The target is a hydrogenase maturation factor from Sulfolobaceae.

Target sequence: MCISFPAKVVSVQEFIVFVDYGNNVIEPVISNVDDLKPGDYVVVSYGMIMEKITEEEYNEMVRYSQELAQVLNHE

Starting minibinder: SNLFIIRFIKQNIYNILDLAKKDRRMFRKHKRIFKKLYRRIMKYLRDNPEEEDEEEEEELEELKRLYRIVMANP

Computed backbone of the complex, before any changes:
Amino acid sequence: MCISFPAKVVSVQEFIVFVDYGNNVIEPVISNVDDLKPGDYVVVSYGMIMEKITEEEYNEMVRYSQELAQVLNHE
Amino acid sequence: SNLFIIRFIKQNIYNILDLAKKDRRMFRKHKRIFKKLYRRIMKYLRDNPEEEDEEEEEELEELKRLYRIVMANP
């Protein structure tokens, strides 16, 4: 089982990228994705940036995660 | 610092090795990405030497050892 999380790039320090998962939890992850800039959107898996995504893709992933969390909290 | 980078990358190697036990497809995907990253990190460390530090040297040798273990895993 492998879970991937959408995140927003906060800062880039060579190979270490600080990302925000949308709750002010900022964590360092590793990256080999070129030309990442603050404000870019990414997918993170096992502490590694897997790919860059569009803002639209990010927003959809975040909305879906929030909807799922609401369903699970009513169970 | 170079020591912080080395230690941080070592933690990621342990994550990749754990992934190999759980999902072989994702392990291979992470392995491929990490191989490229590792080469760039080694070049960075060569090009940006810091003052001699026994701890950094020990951590770097362990990083190299762990890297070989990851790459030997098909």
């Amino acid at each position: 089982m492998c879970i991937s999380f959408p995140a927003k790039v906060v800062s880039v320090q060579e190979f270490i990228v600080f990302v925000d998962y949308g709750n002010n939890v900022i964590e360092p992850v590793i990256s080999n994705v070129d030309d990442l800039k603050p404000g870019d959107y990414v997918v993170v898996s096992y502490g590694m940036i897997m790919e860059k995504i569009t803002e639209e893709e990010y927003n959809e992933m975040v909305r879906y995660s929030q909807e799922l969390a609401q369903v699970l909290n009513h169970e | 610092s170079n020591l912080f980078i080395i230690r941080f990358i070592k933690q990621n190697i342990y994550n990749i090795l754990d992934l190999a036990k759980k999902d072989r497809r994702m392990f291979r995907k992470h392995k491929r990405i990490f191989k490229k990253l590792y080469r760039r990190i080694m070049k960075y460390l060569r090009d940006n030497p810091e003052e001699e530090d026994e701890e950094e040297e020990e951590e770097l040798e362990e990083l190299k050892r762990l890297y070989r273990i990851v790459m030997a895993n098909p």

All structures and binding effects described here are computed, not measured.

## Step 1: Asn12Ile

The binder's Asn12, on helix 1, rests against target Ile30. Replacing it with isoleucine is predicted to impair binding, so the starting design remains the template. The variant cannot be placed reliably on the target, leaving no contacts to explain why.

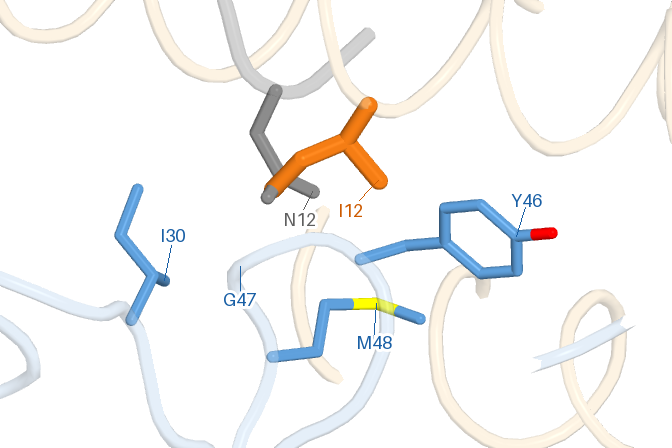
Asn12Ile near target Ile30, Tyr46, Gly47 and Met48, with the old side chain gray, the new one orange and target residues blue. Each close-up shows one of several predicted models, with close polar atoms joined by dashes; the text follows the consensus of the predictions, so the two can differ.

## Step 2: Phe8Val

Phe8, a turn earlier, lies across target Ile16, Pro28, Val29 and Ile30. With valine here, predicted affinity is higher, and this becomes the template. Valine touches only target Ile16, so added contact is not the explanation; perhaps the ring crowds the target's strands.

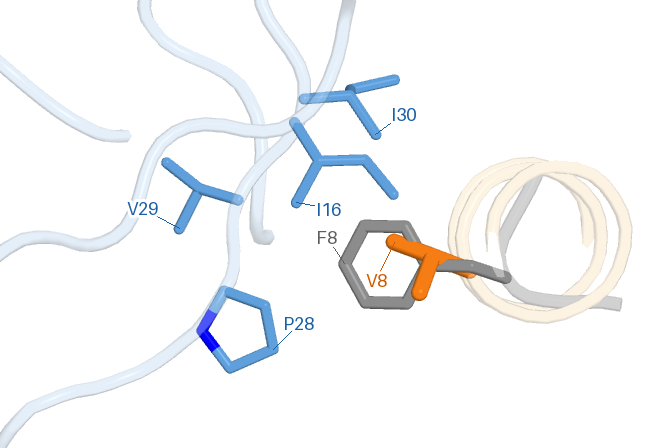
Phe8Val beside target Ile16, Pro28, Val29 and Ile30.

## Step 3: Tyr44Phe

On helix 2, Tyr44 meets target Glu14 and Phe15. Removing its hydroxyl leaves predicted affinity about the same, and the template keeps tyrosine. Phenylalanine has the same partners, suggesting that the ring does the work.

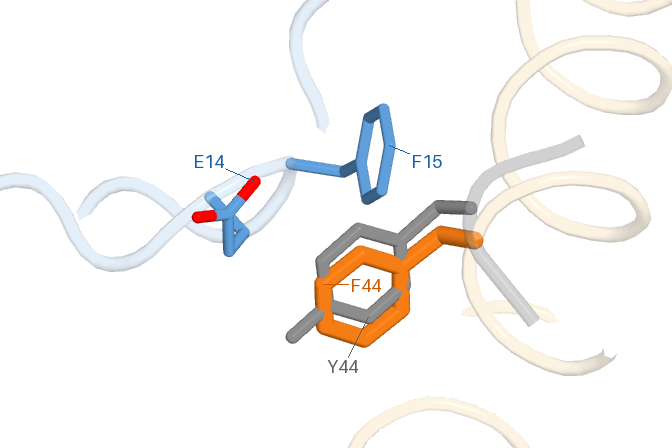
Tyr44Phe with target Glu14 and Phe15.

## Step 4: Leu37Ser

Leu37, on helix 2, sits among target Phe15, Ile30, Ser31 and Asn32. Serine is predicted to impair binding and is dropped. It only grazes Ile30, Ser31 and Asn32, and binder Ile33 loses target Met48. A small polar group probably leaves this spot underfilled.

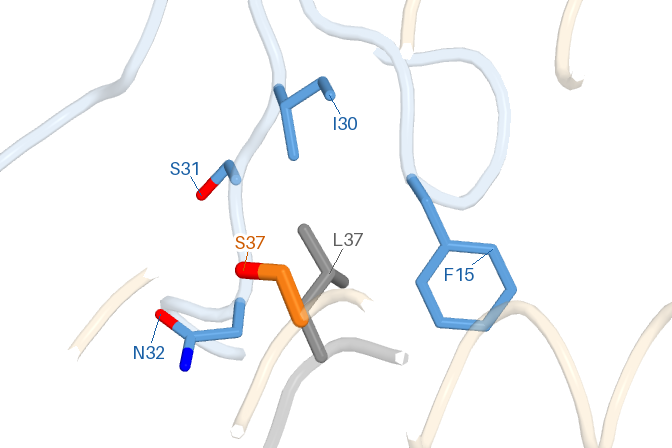
Leu37Ser among target Phe15, Ile30, Ser31 and Asn32.

## Step 5: Ile9Val, Asn12Val and Ile16Leu

On helix 1, Ile9 and Asn12 touch target Ile30, while the binder's own Ile16 brushes target Met48. Together the replacements are predicted to improve binding, and all enter the template.

Val9 keeps Ile30, Val12 adds target Gly47 and Met48, and Leu16 only skims target Tyr46 and Met48. Nonpolar packing at position 12 may help, but no replacement is isolated, and the similar isoleucine fares poorly in step 1, so context may matter.

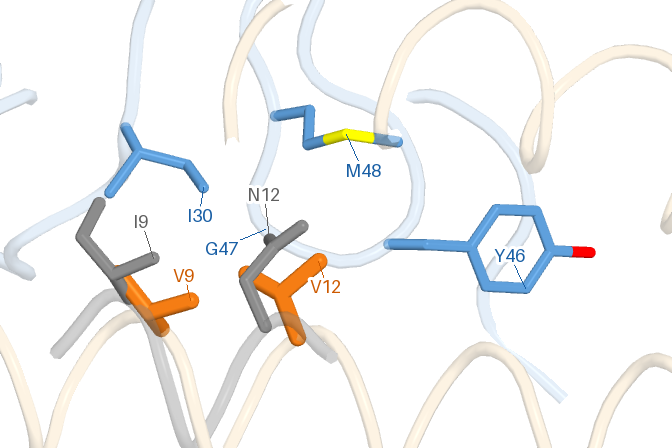
Asn12Val and Ile9Val near target Ile30, Tyr46, Gly47 and Met48.

## Step 6: Tyr44Phe

In the updated template, Tyr44 still leans on target Glu14 and Phe15. Phenylalanine again makes no appreciable difference to predicted binding and is not kept. Both contacts persist, so the hydroxyl appears dispensable in either background.

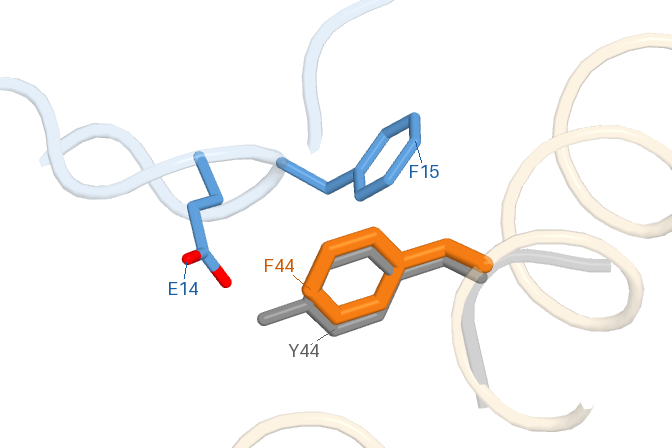
Tyr44Phe against target Glu14 and Phe15.

## Step 7: Ile5Tyr, Val8Trp and Ile33Val

On helix 1, Ile5 touches target Ile16, and Val8 now reaches target Ile16, Pro28, Val29 and Ile30. Ile33, on helix 2, meets target Met50. Predicted affinity is far lower with these replacements, and the template stands.

No dependable bound arrangement emerges. Crowding by tryptophan would fit the preference for valine over phenylalanine at position 8, though the other changes could also be responsible.

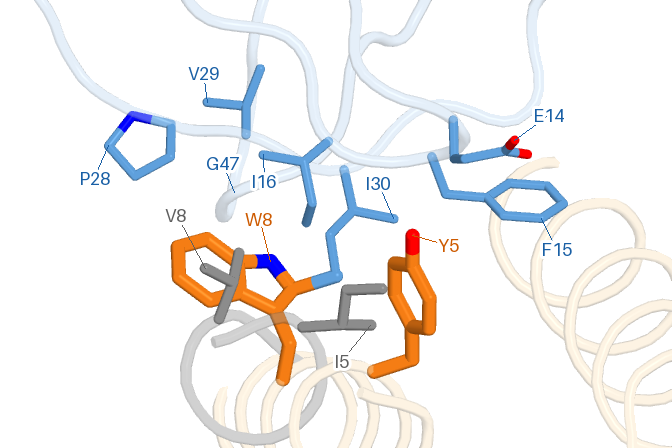
Val8Trp and Ile5Tyr near target residues including Ile16, Pro28, Val29 and Ile30.

## Step 8: Leu37Met

Leu37 currently contacts target Ile30, Ser31, Asn32 and Met48. Predicted binding is essentially unchanged with methionine, so leucine stays. Methionine reaches the same residues, and a flexible hydrophobic chain of similar size seems to fill the space equally well.

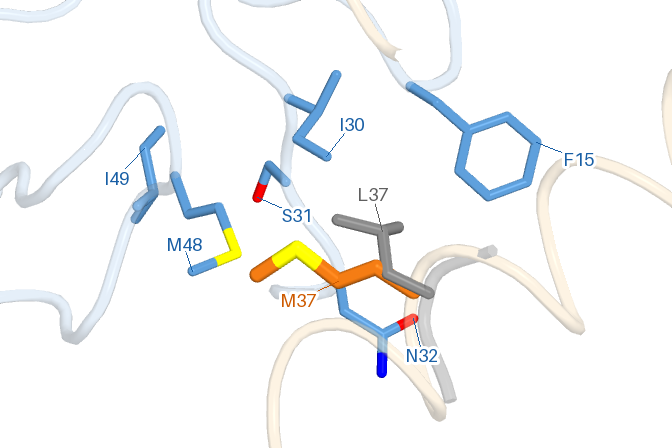
Leu37Met amid target residues including Ile30, Ser31, Asn32 and Met48.

## Step 9: Phe4Ile, Phe34Trp and Arg40Val

Phe4, on helix 1, covers target Ile16, Phe18 and Pro28. On helix 2, Phe34 touches target Ile30 and Met48, while Arg40 lies along target Phe15, hydrogen-bonds to Asn32 and forms a salt bridge with Asp34. The combination is predicted to impair binding severely and is discarded.

Ile4 makes no lasting contact, Trp34 keeps the old partners, and Val40 retains only Phe15. Lost aromatic packing and lost polar bonds are both plausible causes.

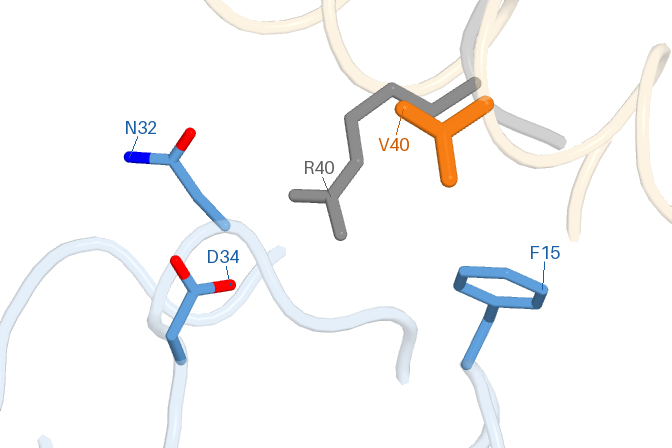
Arg40Val beside target Phe15, Asn32 and Asp34.

## Step 10: His30Phe

His30, on helix 2, nestles against target Tyr46, Met48 and Met50. Phenylalanine gives about the same predicted affinity and is not adopted. It keeps those neighbours and adds target Ile3 and Ser45. Either ring apparently fits, and touching more residues brings no clear benefit.

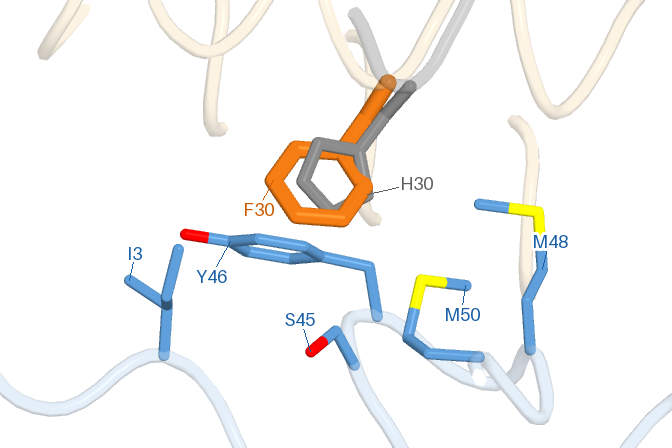
His30Phe with target Ile3, Ser45, Tyr46, Met48 and Met50.

## Step 11: Leu37Glu

This replacement puts a charge where Leu37 meets target Ile30, Ser31, Asn32 and Met48. Predicted affinity is lower, so leucine remains. Glutamate holds only Ile30 and Ser31, and binder Arg40 loses a hydrogen bond to Asn32. Partly burying a carboxylate beside nonpolar residues is probably costly.

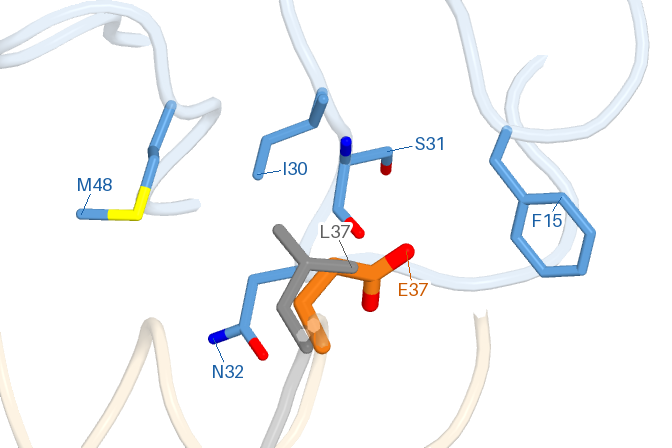
Leu37Glu among target Phe15, Ile30, Ser31, Asn32 and Met48.

## Step 12: Val12Glu, Asn15Thr and Arg40Tyr

Val12 touches target Ile30, Gly47 and Met48, and Asn15, a turn further along helix 1, hydrogen-bonds to the backbone of target Tyr46. Arg40 engages target Phe15, Asn32 and Asp34. This set is predicted to impair binding and is left behind.

Glu12 has the same neighbours, Thr15 touches Tyr46 without the hydrogen bond, and Tyr40 keeps only Phe15. The missing polar bonds and the charge on a hydrophobic patch could each contribute.

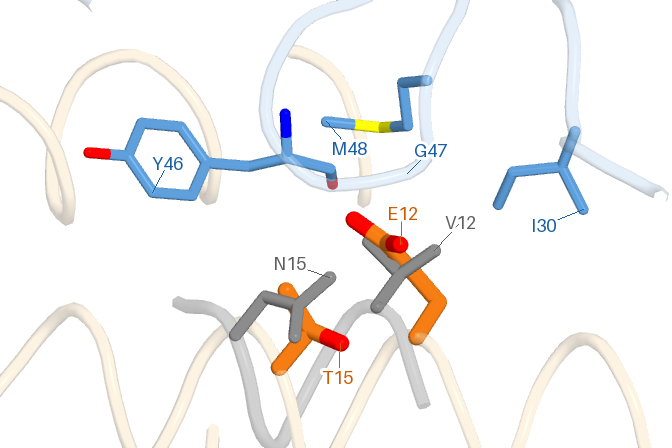
Val12Glu and Asn15Thr facing target Ile30, Tyr46, Gly47 and Met48.

## Step 13: Val12Phe

Here Val12, which sits over target Ile30, Gly47 and Met48, changes alone. Phenylalanine is predicted to improve binding and joins the template.

The ring keeps those contacts and extends to target Tyr46. Elsewhere, binder His30 gains hydrogen bonds to target Ser45 and binder Lys29 meets target Met50, although binder Ile5 and Val8 lose some packing. A broad, flat side chain likely suits the surface around Gly47, where the target has no side chain in the way.

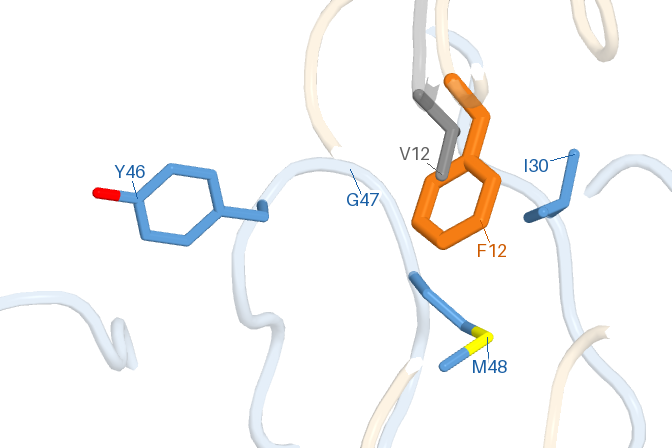
Val12Phe over target Ile30, Tyr46, Gly47 and Met48.

## Step 14: Lys22Glu, Phe34Ile and Leu37Pro

Lys22, on helix 1, just reaches target Tyr46. Phe34 contacts target Ile30, and Leu37 lies against target Phe15, Ile30, Ser31 and Asn32. With all three replaced, predicted affinity is much lower, and the template is unchanged.

Glu22 has no stable partner, Ile34 touches target Ile30 and Met48, and Pro37 merely grazes Ser31. Proline is the natural suspect, since it gives up leucine's packing and tends to break helices, but it is not tested alone.

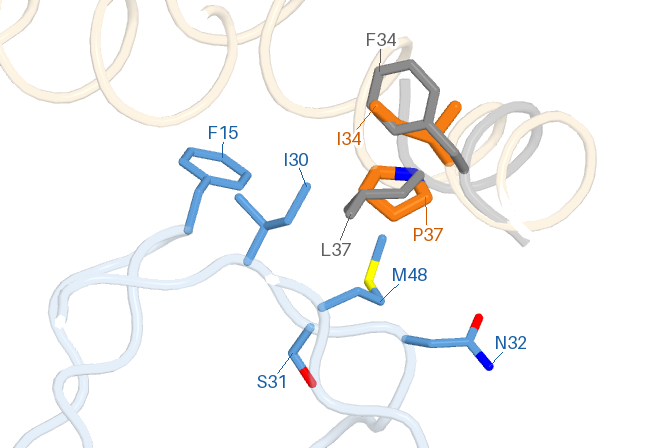
Leu37Pro and Phe34Ile near target Phe15, Ile30, Ser31, Asn32 and Met48.

## Step 15: Asp18Ile

Asp18, on helix 1, makes glancing contact with target Tyr46. Predicted affinity hardly moves with isoleucine, so aspartate stays. Ile18 does not settle against the target, which suggests a peripheral position.

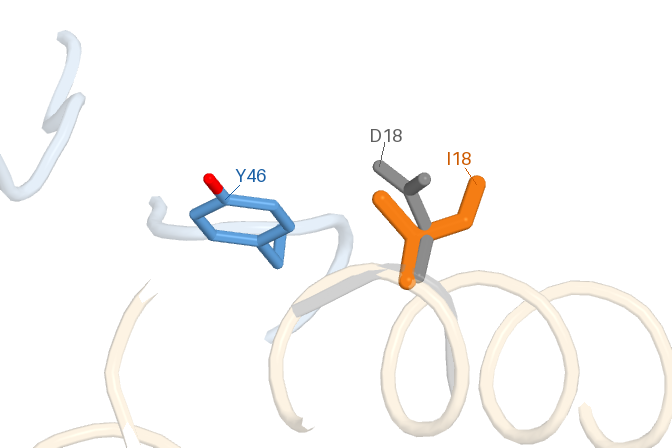
Asp18Ile near target Tyr46.

## Step 16: Asp18Trp, Met26Val and Ile41Gln

Asp18 brushes target Tyr46. On helix 2, Met26 has no consistent target partner, and Ile41 rests on target Phe15. These replacements are predicted to impair binding greatly, and none is kept.

Trp18 now lies against Tyr46, and Val26 reaches target Cys2 and Tyr46. However, Gln41 scarcely meets Phe15, binder Leu37 loses that ring, and binder Arg40 loses a hydrogen bond to target Asn32. Loosening around Phe15 may outweigh the new edge contacts, though the replacements cannot be separated.

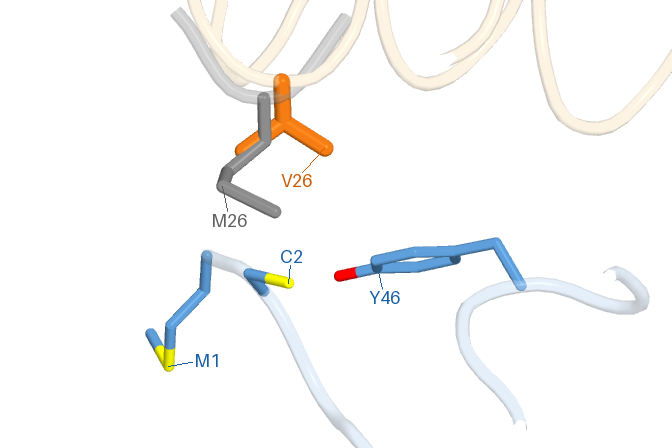
Met26Val beside target Met1, Cys2 and Tyr46.

## The overall best design

The template from step 13 is the best design, with far higher predicted affinity than the start and a confidently modelled interface. It carries Phe8Val, Ile9Val, Asn12Phe (by way of valine) and Ile16Leu, all on helix 1.

Final sequence: SNLFIIRVVKQFIYNLLDLAKKDRRMFRKHKRIFKKLYRRIMKYLRDNPEEEDEEEEEELEELKRLYRIVMANP

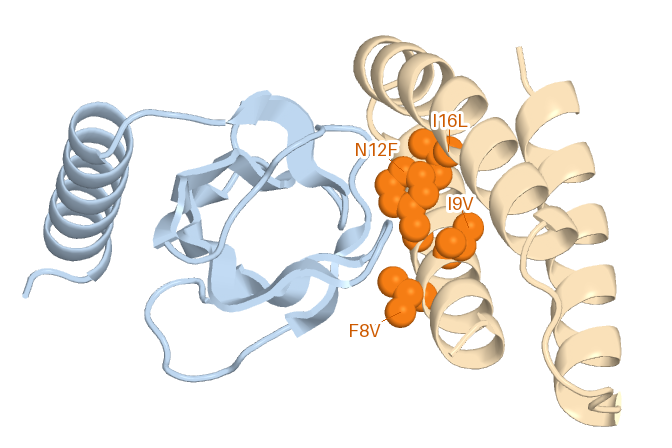
The final complex, with the target pale blue, the binder pale orange and side chains that differ from the start as orange spheres.

## What this target wants

On helix 1, the predictions favor a compact valine at position 8, against target Ile16 and Pro28, and phenylalanine at 12, across target Ile30 and Tyr46 to Met48. On helix 2, they favor leucine or methionine at 37, beside target Ile30 to Asn32. Position 30 accepts histidine or phenylalanine, and 44 accepts tyrosine or phenylalanine.

Combined replacements give less direct support for keeping Phe4 on the target's hydrophobic strands, Asn15 bonded to the backbone of target Tyr46, Arg40 paired with target Asn32 and Asp34, and Ile41 on target Phe15.

The predictions argue against bulky aromatics at binder position 8 and against serine, glutamate and probably proline at 37. At 12, hydrophobicity alone seems insufficient, since isoleucine is disfavored in the starting background. Extra contacts at the rim appear a poor trade for the packing and polar bonds around target Phe15 and Asn32.